# Side-chain replacements in a minibinder designed against Cmr5

The target is Cmr5, a protein associated with the type III-B CRISPR RAMP module, here from Pseudomonadota. The site is a helical surface where hydrophobic side chains lie among glutamines and charged residues, and an 80-residue minibinder is modelled with two helices against it. None of these binders has been made or assayed, so all structures and binding effects are predictions.

Target sequence: MQVRSKKYAENAYPLVSGIKNQQDVPEAKYRTLALSLPTMIMQSGLAQSVGFLMAKSEKEHAMILKHLASLLGFSDVQKLHAEVLAADIVKYQILTRNAIEASSWLKRYTQALLEK

Starting binder sequence: SSPEERFLLRLKRRHQRELRTLRRILPRLQRAYARAGYGSPALARAVKGVEILISTNIFIIDTLNDLIQEAREEAAAANQ

Predicted starting complex, target first:
Amino acid sequence: MQVRSKKYAENAYPLVSGIKNQQDVPEAKYRTLALSLPTMIMQSGLAQSVGFLMAKSEKEHAMILKHLASLLGFSDVQKLHAEVLAADIVKYQILTRNAIEASSWLKRYTQALLEK
Amino acid sequence: SSPEERFLLRLKRRHQRELRTLRRILPRLQRAYARAGYGSPALARAVKGVEILISTNIFIIDTLNDLIQEAREEAAAANQ
């Protein structure tokens, strides 16, 4: 496990665990998104996935995107989105790999901690 | 096989095809860059772009292998 992946695991756990305490975020809907997020990125690409989550604007979509942005080291979703739009091919691919890795940890902890 | 496993296998095969295409393209770009005396910034960027796309596809295929194995184990457990 690479050092960055270990940090994603450590930081993803409290984010997913915290969904239990989010009264305004539907846990089951967050779970559905989190389970599909790594494959969504691998299938459609990072830019399209971020755009989809932003366009939906539901609380669970906003929350999963906030969690992804946080794991990738951005202070908010707008900064993640700006980086996705500005990145050249090298930076975009690195960000995409990091996003797949980070979202995989969100998925793993969602499977372990959140109920259907 | 489960529907999830079949989906992951299709996605893996798509990335394997992309990887094969990129591996054919890279040496052509490398030769073009060398013929330019390594002085073309556009060719340097093109070579680097293909190299990182290859690396990304390998990473995705490795990730999909793990997910396919997990899907198989979950299906096996569900049949217990």

Binder helix 1 sets F7, L11, R14 and H15 against the target's T39, M42 and Q43. Helix 2 runs from target I89 and V90, past Q93, R97, I100 and E101, to M42, which therefore meets both helices. Each mutant is compared with the baseline, the best design up to that point, beginning with the starting sequence. Replacements are always in the binder.

1. G49H puts an imidazole ring on helix 2, where the glycine only grazes target I89. The call on predicted binding: far worse. The mutant cannot be placed on the target with confidence. Probably the helix passes too close to the target here to leave room for a bulky side chain.

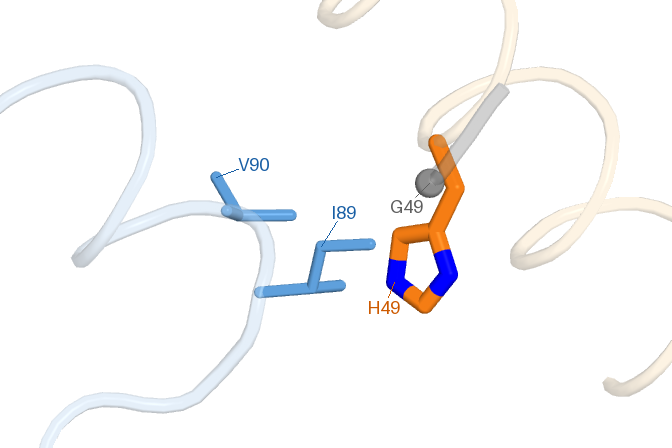
G49H beside target I89 and V90, with the old residue in gray, the new side chain in orange and target residues in blue. Each close-up shows one of several predicted models, with close polar atoms joined by dashes; the text goes by what most predictions agree on, which may be fewer bonds.

2. E4W replaces a glutamate near the start of helix 1 that has no consistent contact with the target. Binding after this replacement is predicted to be much weaker, and no reliable docking emerges. The contacts do not explain this, though losing an acidic residue that suits a helix N-terminus may contribute.

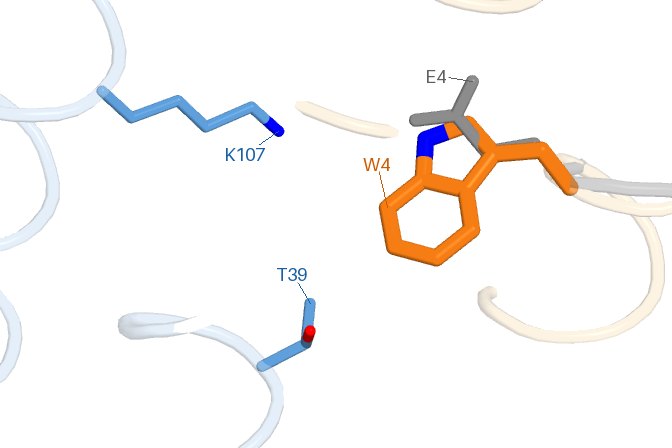
E4W laid onto the baseline pose, with target T39 and K107.

3. L53M exchanges the helix 2 leucine resting on target I89 and Q93 for methionine. It appears beneficial to predicted binding, and this mutant becomes the baseline. M53 keeps the same two partners, so the gain may be a matter of fit, with a flexible, unbranched chain settling between them more easily than a forked one.

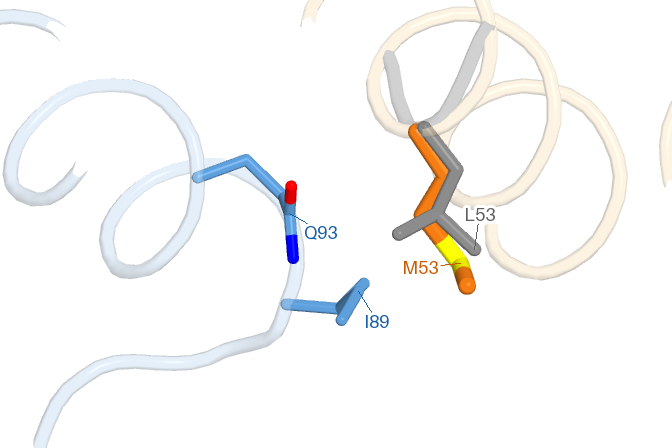
L53M with target I89 and Q93.

4. L64A trims a helix 2 leucine that lies against target M42. With alanine there, modelled binding drops sharply. A64 hardly reaches the methionine, which suggests that covering this hydrophobic side chain is a substantial part of the interface and takes more than a methyl group.

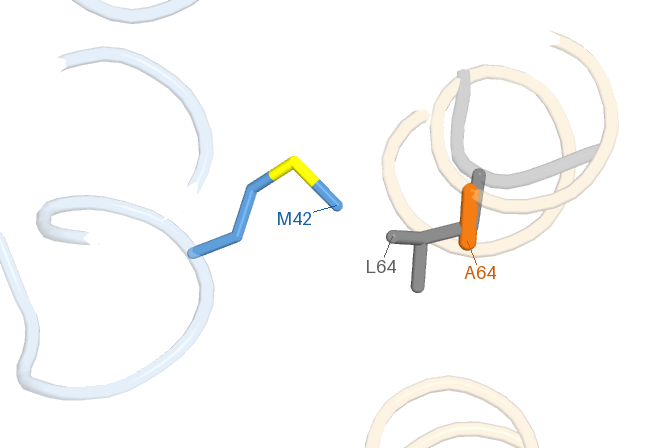
L64A with target M42.

5. R14L removes a helix 1 arginine that hydrogen-bonds to the backbone of target M42 and Q43 and also leans on Q43. Against the baseline, the mutant ranks far lower for predicted binding, and its position on the target is uncertain. Leucine has no side-chain donor for backbone carbonyls, so the likely cost is a polar anchor.

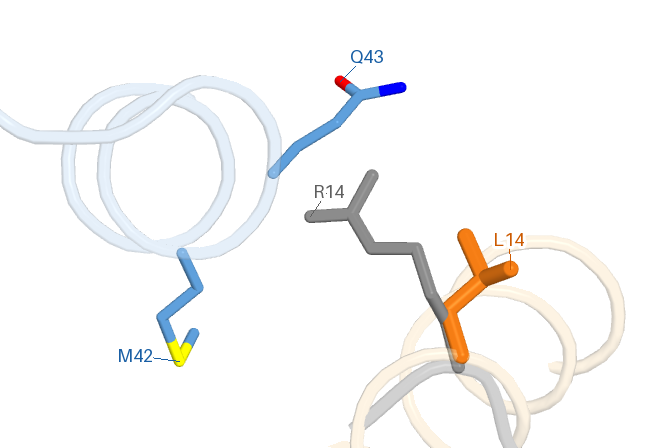
R14L superposed on the baseline pose, with target M42 and Q43.

6. I60M alters the helix 2 isoleucine that bridges target M42 and I100. The computed verdict: far worse, with no dependable model of the complex. Both residues are hydrophobic and similar in volume, so shape is the probable issue. A compact, branched side chain may fill this space in a way that a longer, more mobile one cannot.

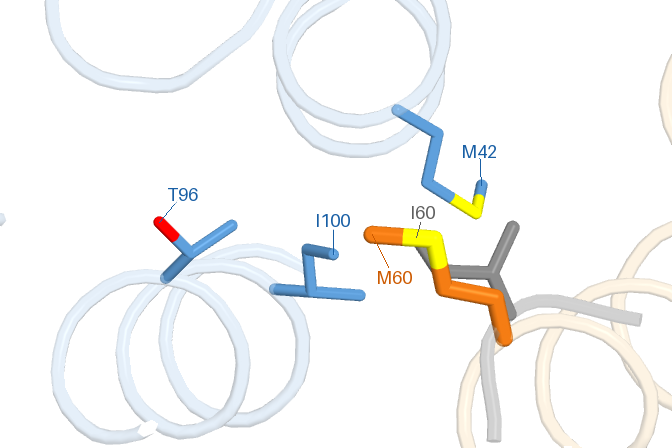
I60M with target M42, T96 and I100.

7. T56W replaces a threonine in the middle of helix 2 that hydrogen-bonds to target Q93 and sits against Q93 and R97. Binding afterwards is expected to be much weaker, and the binder finds no well-defined seat. The hydroxyl is gone, and an indole is presumably too large for so central a position.

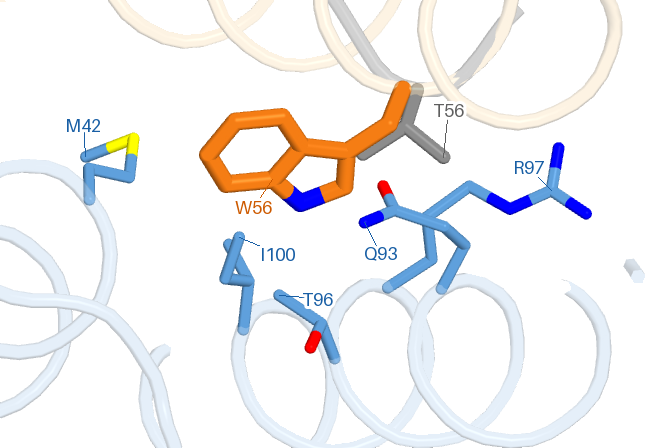
T56W overlaid on the baseline pose, with target M42, Q93, T96, R97 and I100.

8. L11P puts proline into helix 1, where leucine touches both M42 and Q43 of the target. This appears highly detrimental to predicted binding. P11 retains only Q43, while binder F7 picks up a contact with target T39. Losing M42 probably hurts, and proline, which lacks the amide hydrogen a helix relies on, may add a distortion of its own.

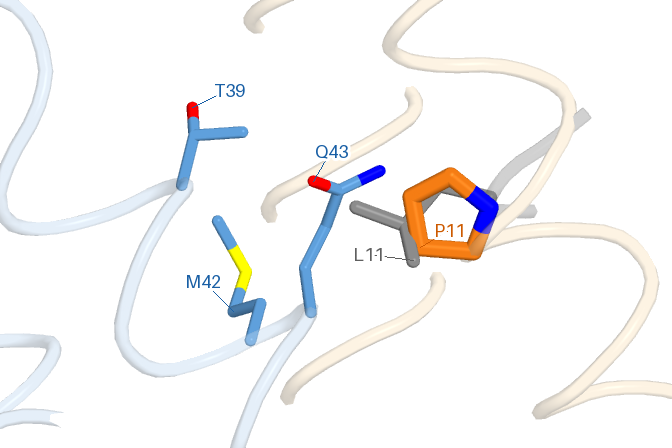
L11P with target T39, M42 and Q43.

9. L11A shortens the same leucine, the one on target M42 and Q43, to a methyl group. Modelled binding falls steeply, and the complex is no longer predicted with confidence. Alanine is very comfortable in a helix, so the loss points to the leucine side chain itself being needed.

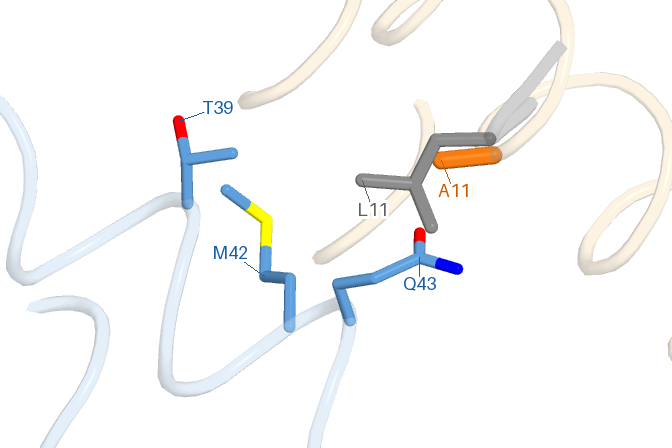
L11A with target T39, M42 and Q43.

10. L67R introduces a positive charge late in helix 2, where leucine just brushes target T39, M42 and K107. Compared with the baseline, this mutant ranks much lower for predicted binding. R67 ends up near the target's K107, making repulsion the likely cause. Even a residue on the rim can be sensitive to the charge across from it.

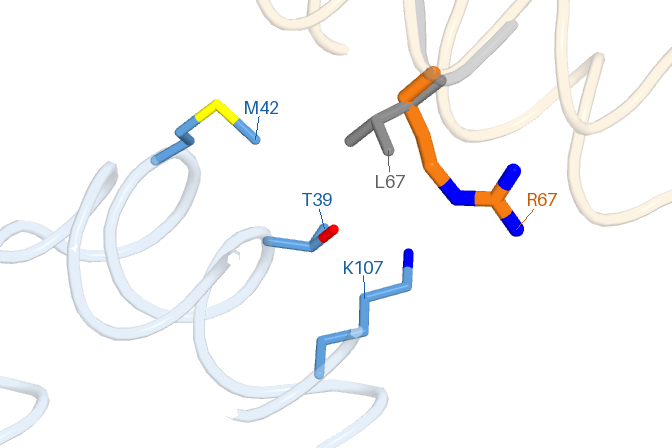
L67R with target T39, M42 and K107.

11. L11V offers target M42 and Q43 a shorter, β-branched hydrophobe in place of leucine. The call from the prediction: worse. V11 touches Q43 but not M42, and binder F7 gains a contact with target T39. The penalty is milder than with alanine or proline, as if valine supplies some of the bulk but lacks the reach.

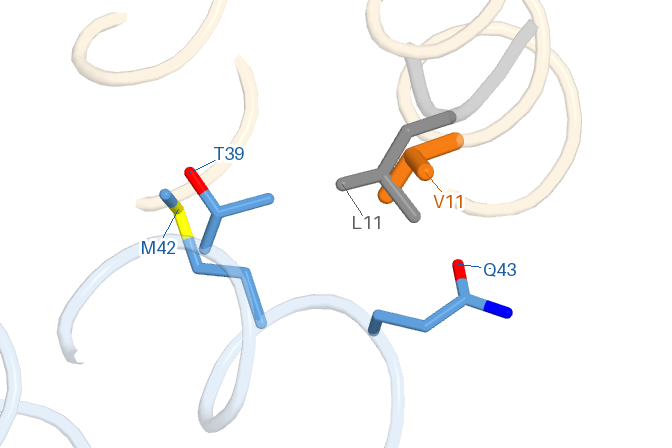
L11V with target T39, M42 and Q43.

12. L11H swaps the leucine on target M42 and Q43 for a flat, polar ring. Computed binding after the swap is much weaker, with no trustworthy placement of the binder. Histidine is roughly as large as leucine, so the position seems to need aliphatic character as well as length.

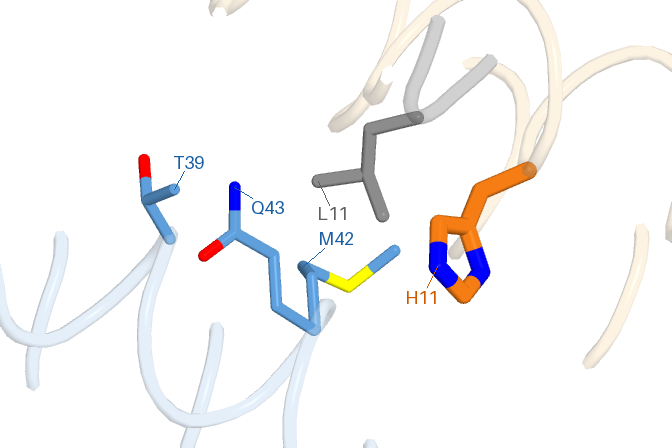
L11H with target T39, M42 and Q43.

13. M53Y puts an aromatic ring where methionine meets target I89 and Q93. It appears detrimental to binding in the model. Y53 stays on Q93 but loses I89. With methionine ahead of both leucine and tyrosine, this spot likely favors a slim, adaptable chain that can follow both target residues.

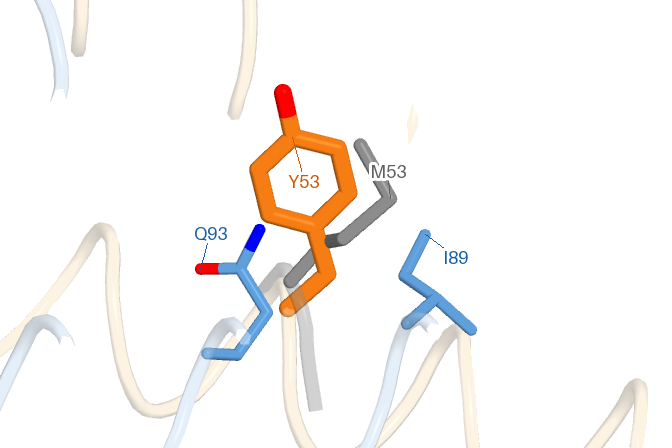
M53Y with target I89 and Q93.

14. F59V removes the helix 2 phenyl ring that spans target R97, I100 and E101. Predicted binding drops a long way, and the docking becomes unreliable. Valine is probably too short to cover the surface formed by the isoleucine and the aliphatic stems of its charged neighbours.

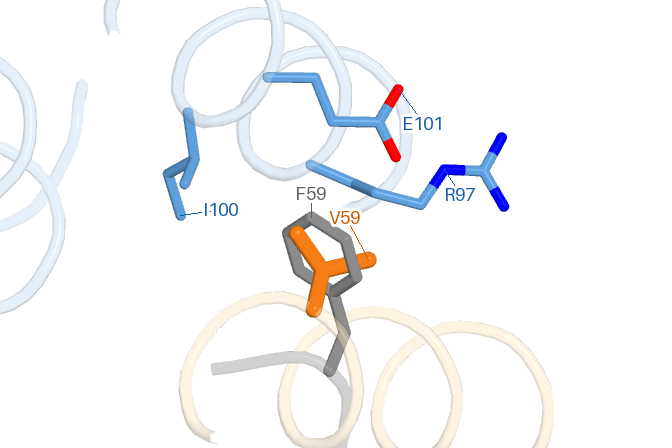
F59V with target R97, I100 and E101.

15. R45G strips the side chain from an arginine early in helix 2 that makes no lasting contact with the target. Set against the baseline, the mutant ranks lower for predicted binding. G45 makes none either, so the contacts offer no explanation. Glycine may simply loosen the helix.

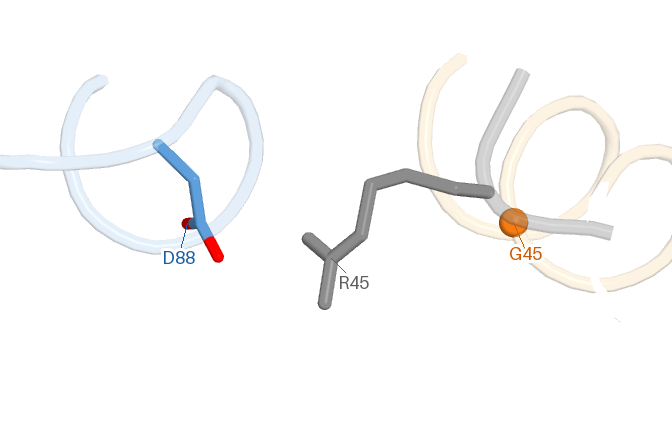
R45G with target D88.

16. N57E changes a helix 2 asparagine that lies among interface residues without steadily touching the target. The computed call: better, and the baseline now carries both L53M and N57E. E57 also lacks a regular target partner, so the reason is not visible at the interface. Glutamate is a better helix former than asparagine and might steady the segment that presents binder T56, F59 and I60.

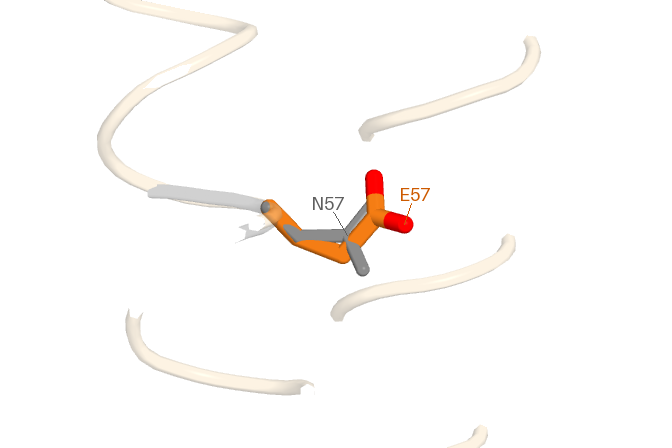
N57E, with no target residue near enough to be drawn.

17. R14V replaces the arginine that, in this baseline, hydrogen-bonds to the backbone of target Q43. Binding with valine is predicted to be far weaker. V14 keeps no consistent contact with the target. Taken with the leucine mutant, this suggests that hydrophobic bulk is no substitute for a long hydrogen-bond donor here.

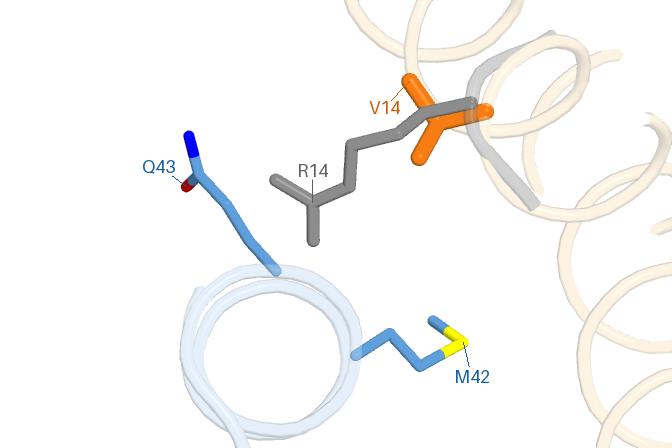
R14V with target M42 and Q43.

18. I52A pares down the helix 2 isoleucine that rests on target V90 and Q93. This appears beneficial to modelled binding, and the replacement joins the baseline. A52 keeps both contacts, and its backbone now accepts a hydrogen bond from target R97. That arginine also gains a bond to binder T56 and gives up one to binder S55, while T56 no longer packs against target Q93. The smaller side chain plausibly lets R97 settle closer to the helix.

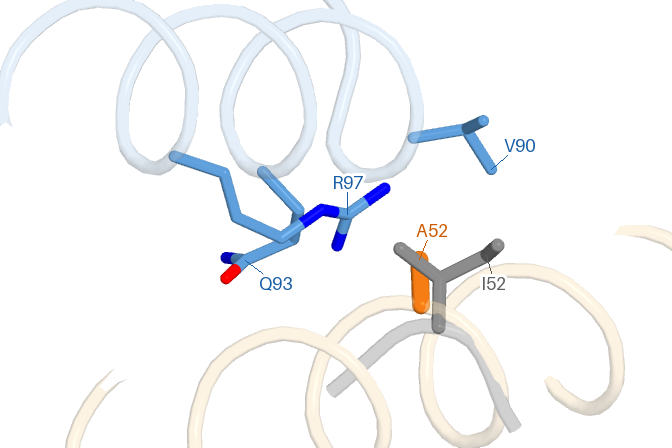
I52A with target V90, Q93 and R97.

19. F59W enlarges the ring that now lies on target R97 and I100. With tryptophan, binding drops steeply according to the model. W59 keeps both partners and adds target E101, and binder T56 regains its packing on target Q93, but the bond from the A52 backbone to target R97 is lost. The indole may displace that arginine. Since valine also fares badly, the position seems matched to the size of phenylalanine.

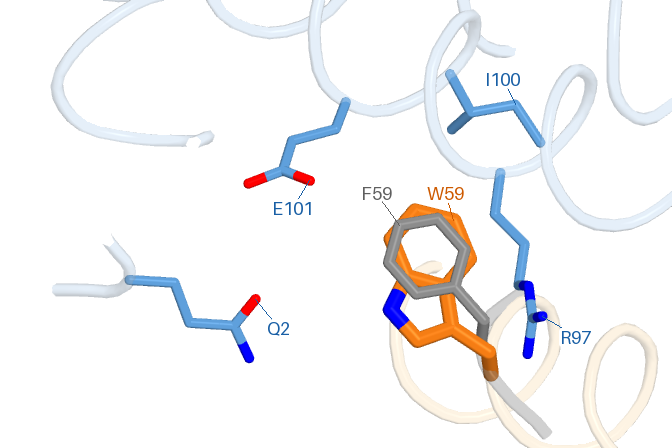
F59W with target Q2, R97, I100 and E101.

The best design overall carries L53M, N57E and I52A. It ranks far above the starting binder for predicted binding, and its interface is modelled with confidence.

Final binder sequence: SSPEERFLLRLKRRHQRELRTLRRILPRLQRAYARAGYGSPALARAVKGVEAMISTEIFIIDTLNDLIQEAREEAAAANQ

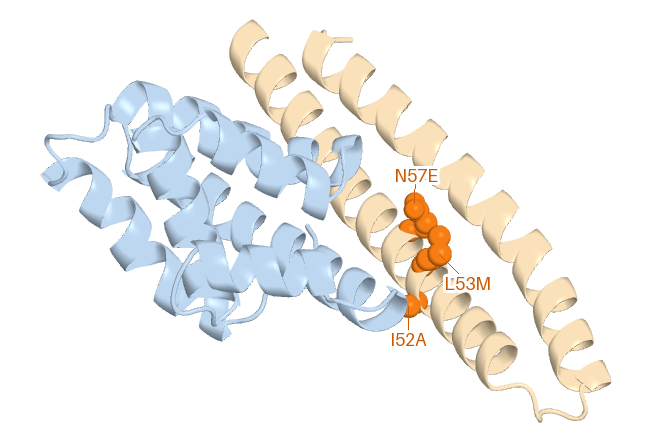
The whole final complex, with the target in pale blue, the binder in pale orange and the side chains that differ from the start as orange spheres.

The predictions favor a binder that surrounds target M42 with closely fitted aliphatic side chains: leucine at binder positions 11 and 64, and isoleucine at 60. Next to this cluster they favor a long donor, arginine at 14, reaching the target backbone at Q43. Binder F7, H15 and T63 also contact this patch, though none is varied here.

Along the target helix from I89 to I100, the preferred binder residues are glycine at 49, alanine at 52, a flexible methionine at 53, a small hydrogen-bonding threonine at 56 and phenylalanine at 59. Together they leave target R97 able to bond to both the T56 side chain and the A52 backbone. Away from direct contact, helix-friendly residues such as arginine at 45 and glutamate at 57 come out ahead.

The predictions disfavor rings at binder positions 4, 49, 53 and 56, shorter side chains at 11 and 64, proline or histidine at 11, and hydrophobes at 14. They also penalize positive charge at 67, opposite target K107. Even conservative replacements call for care at 59 and 60, where fit seems to count for more than hydrophobicity alone.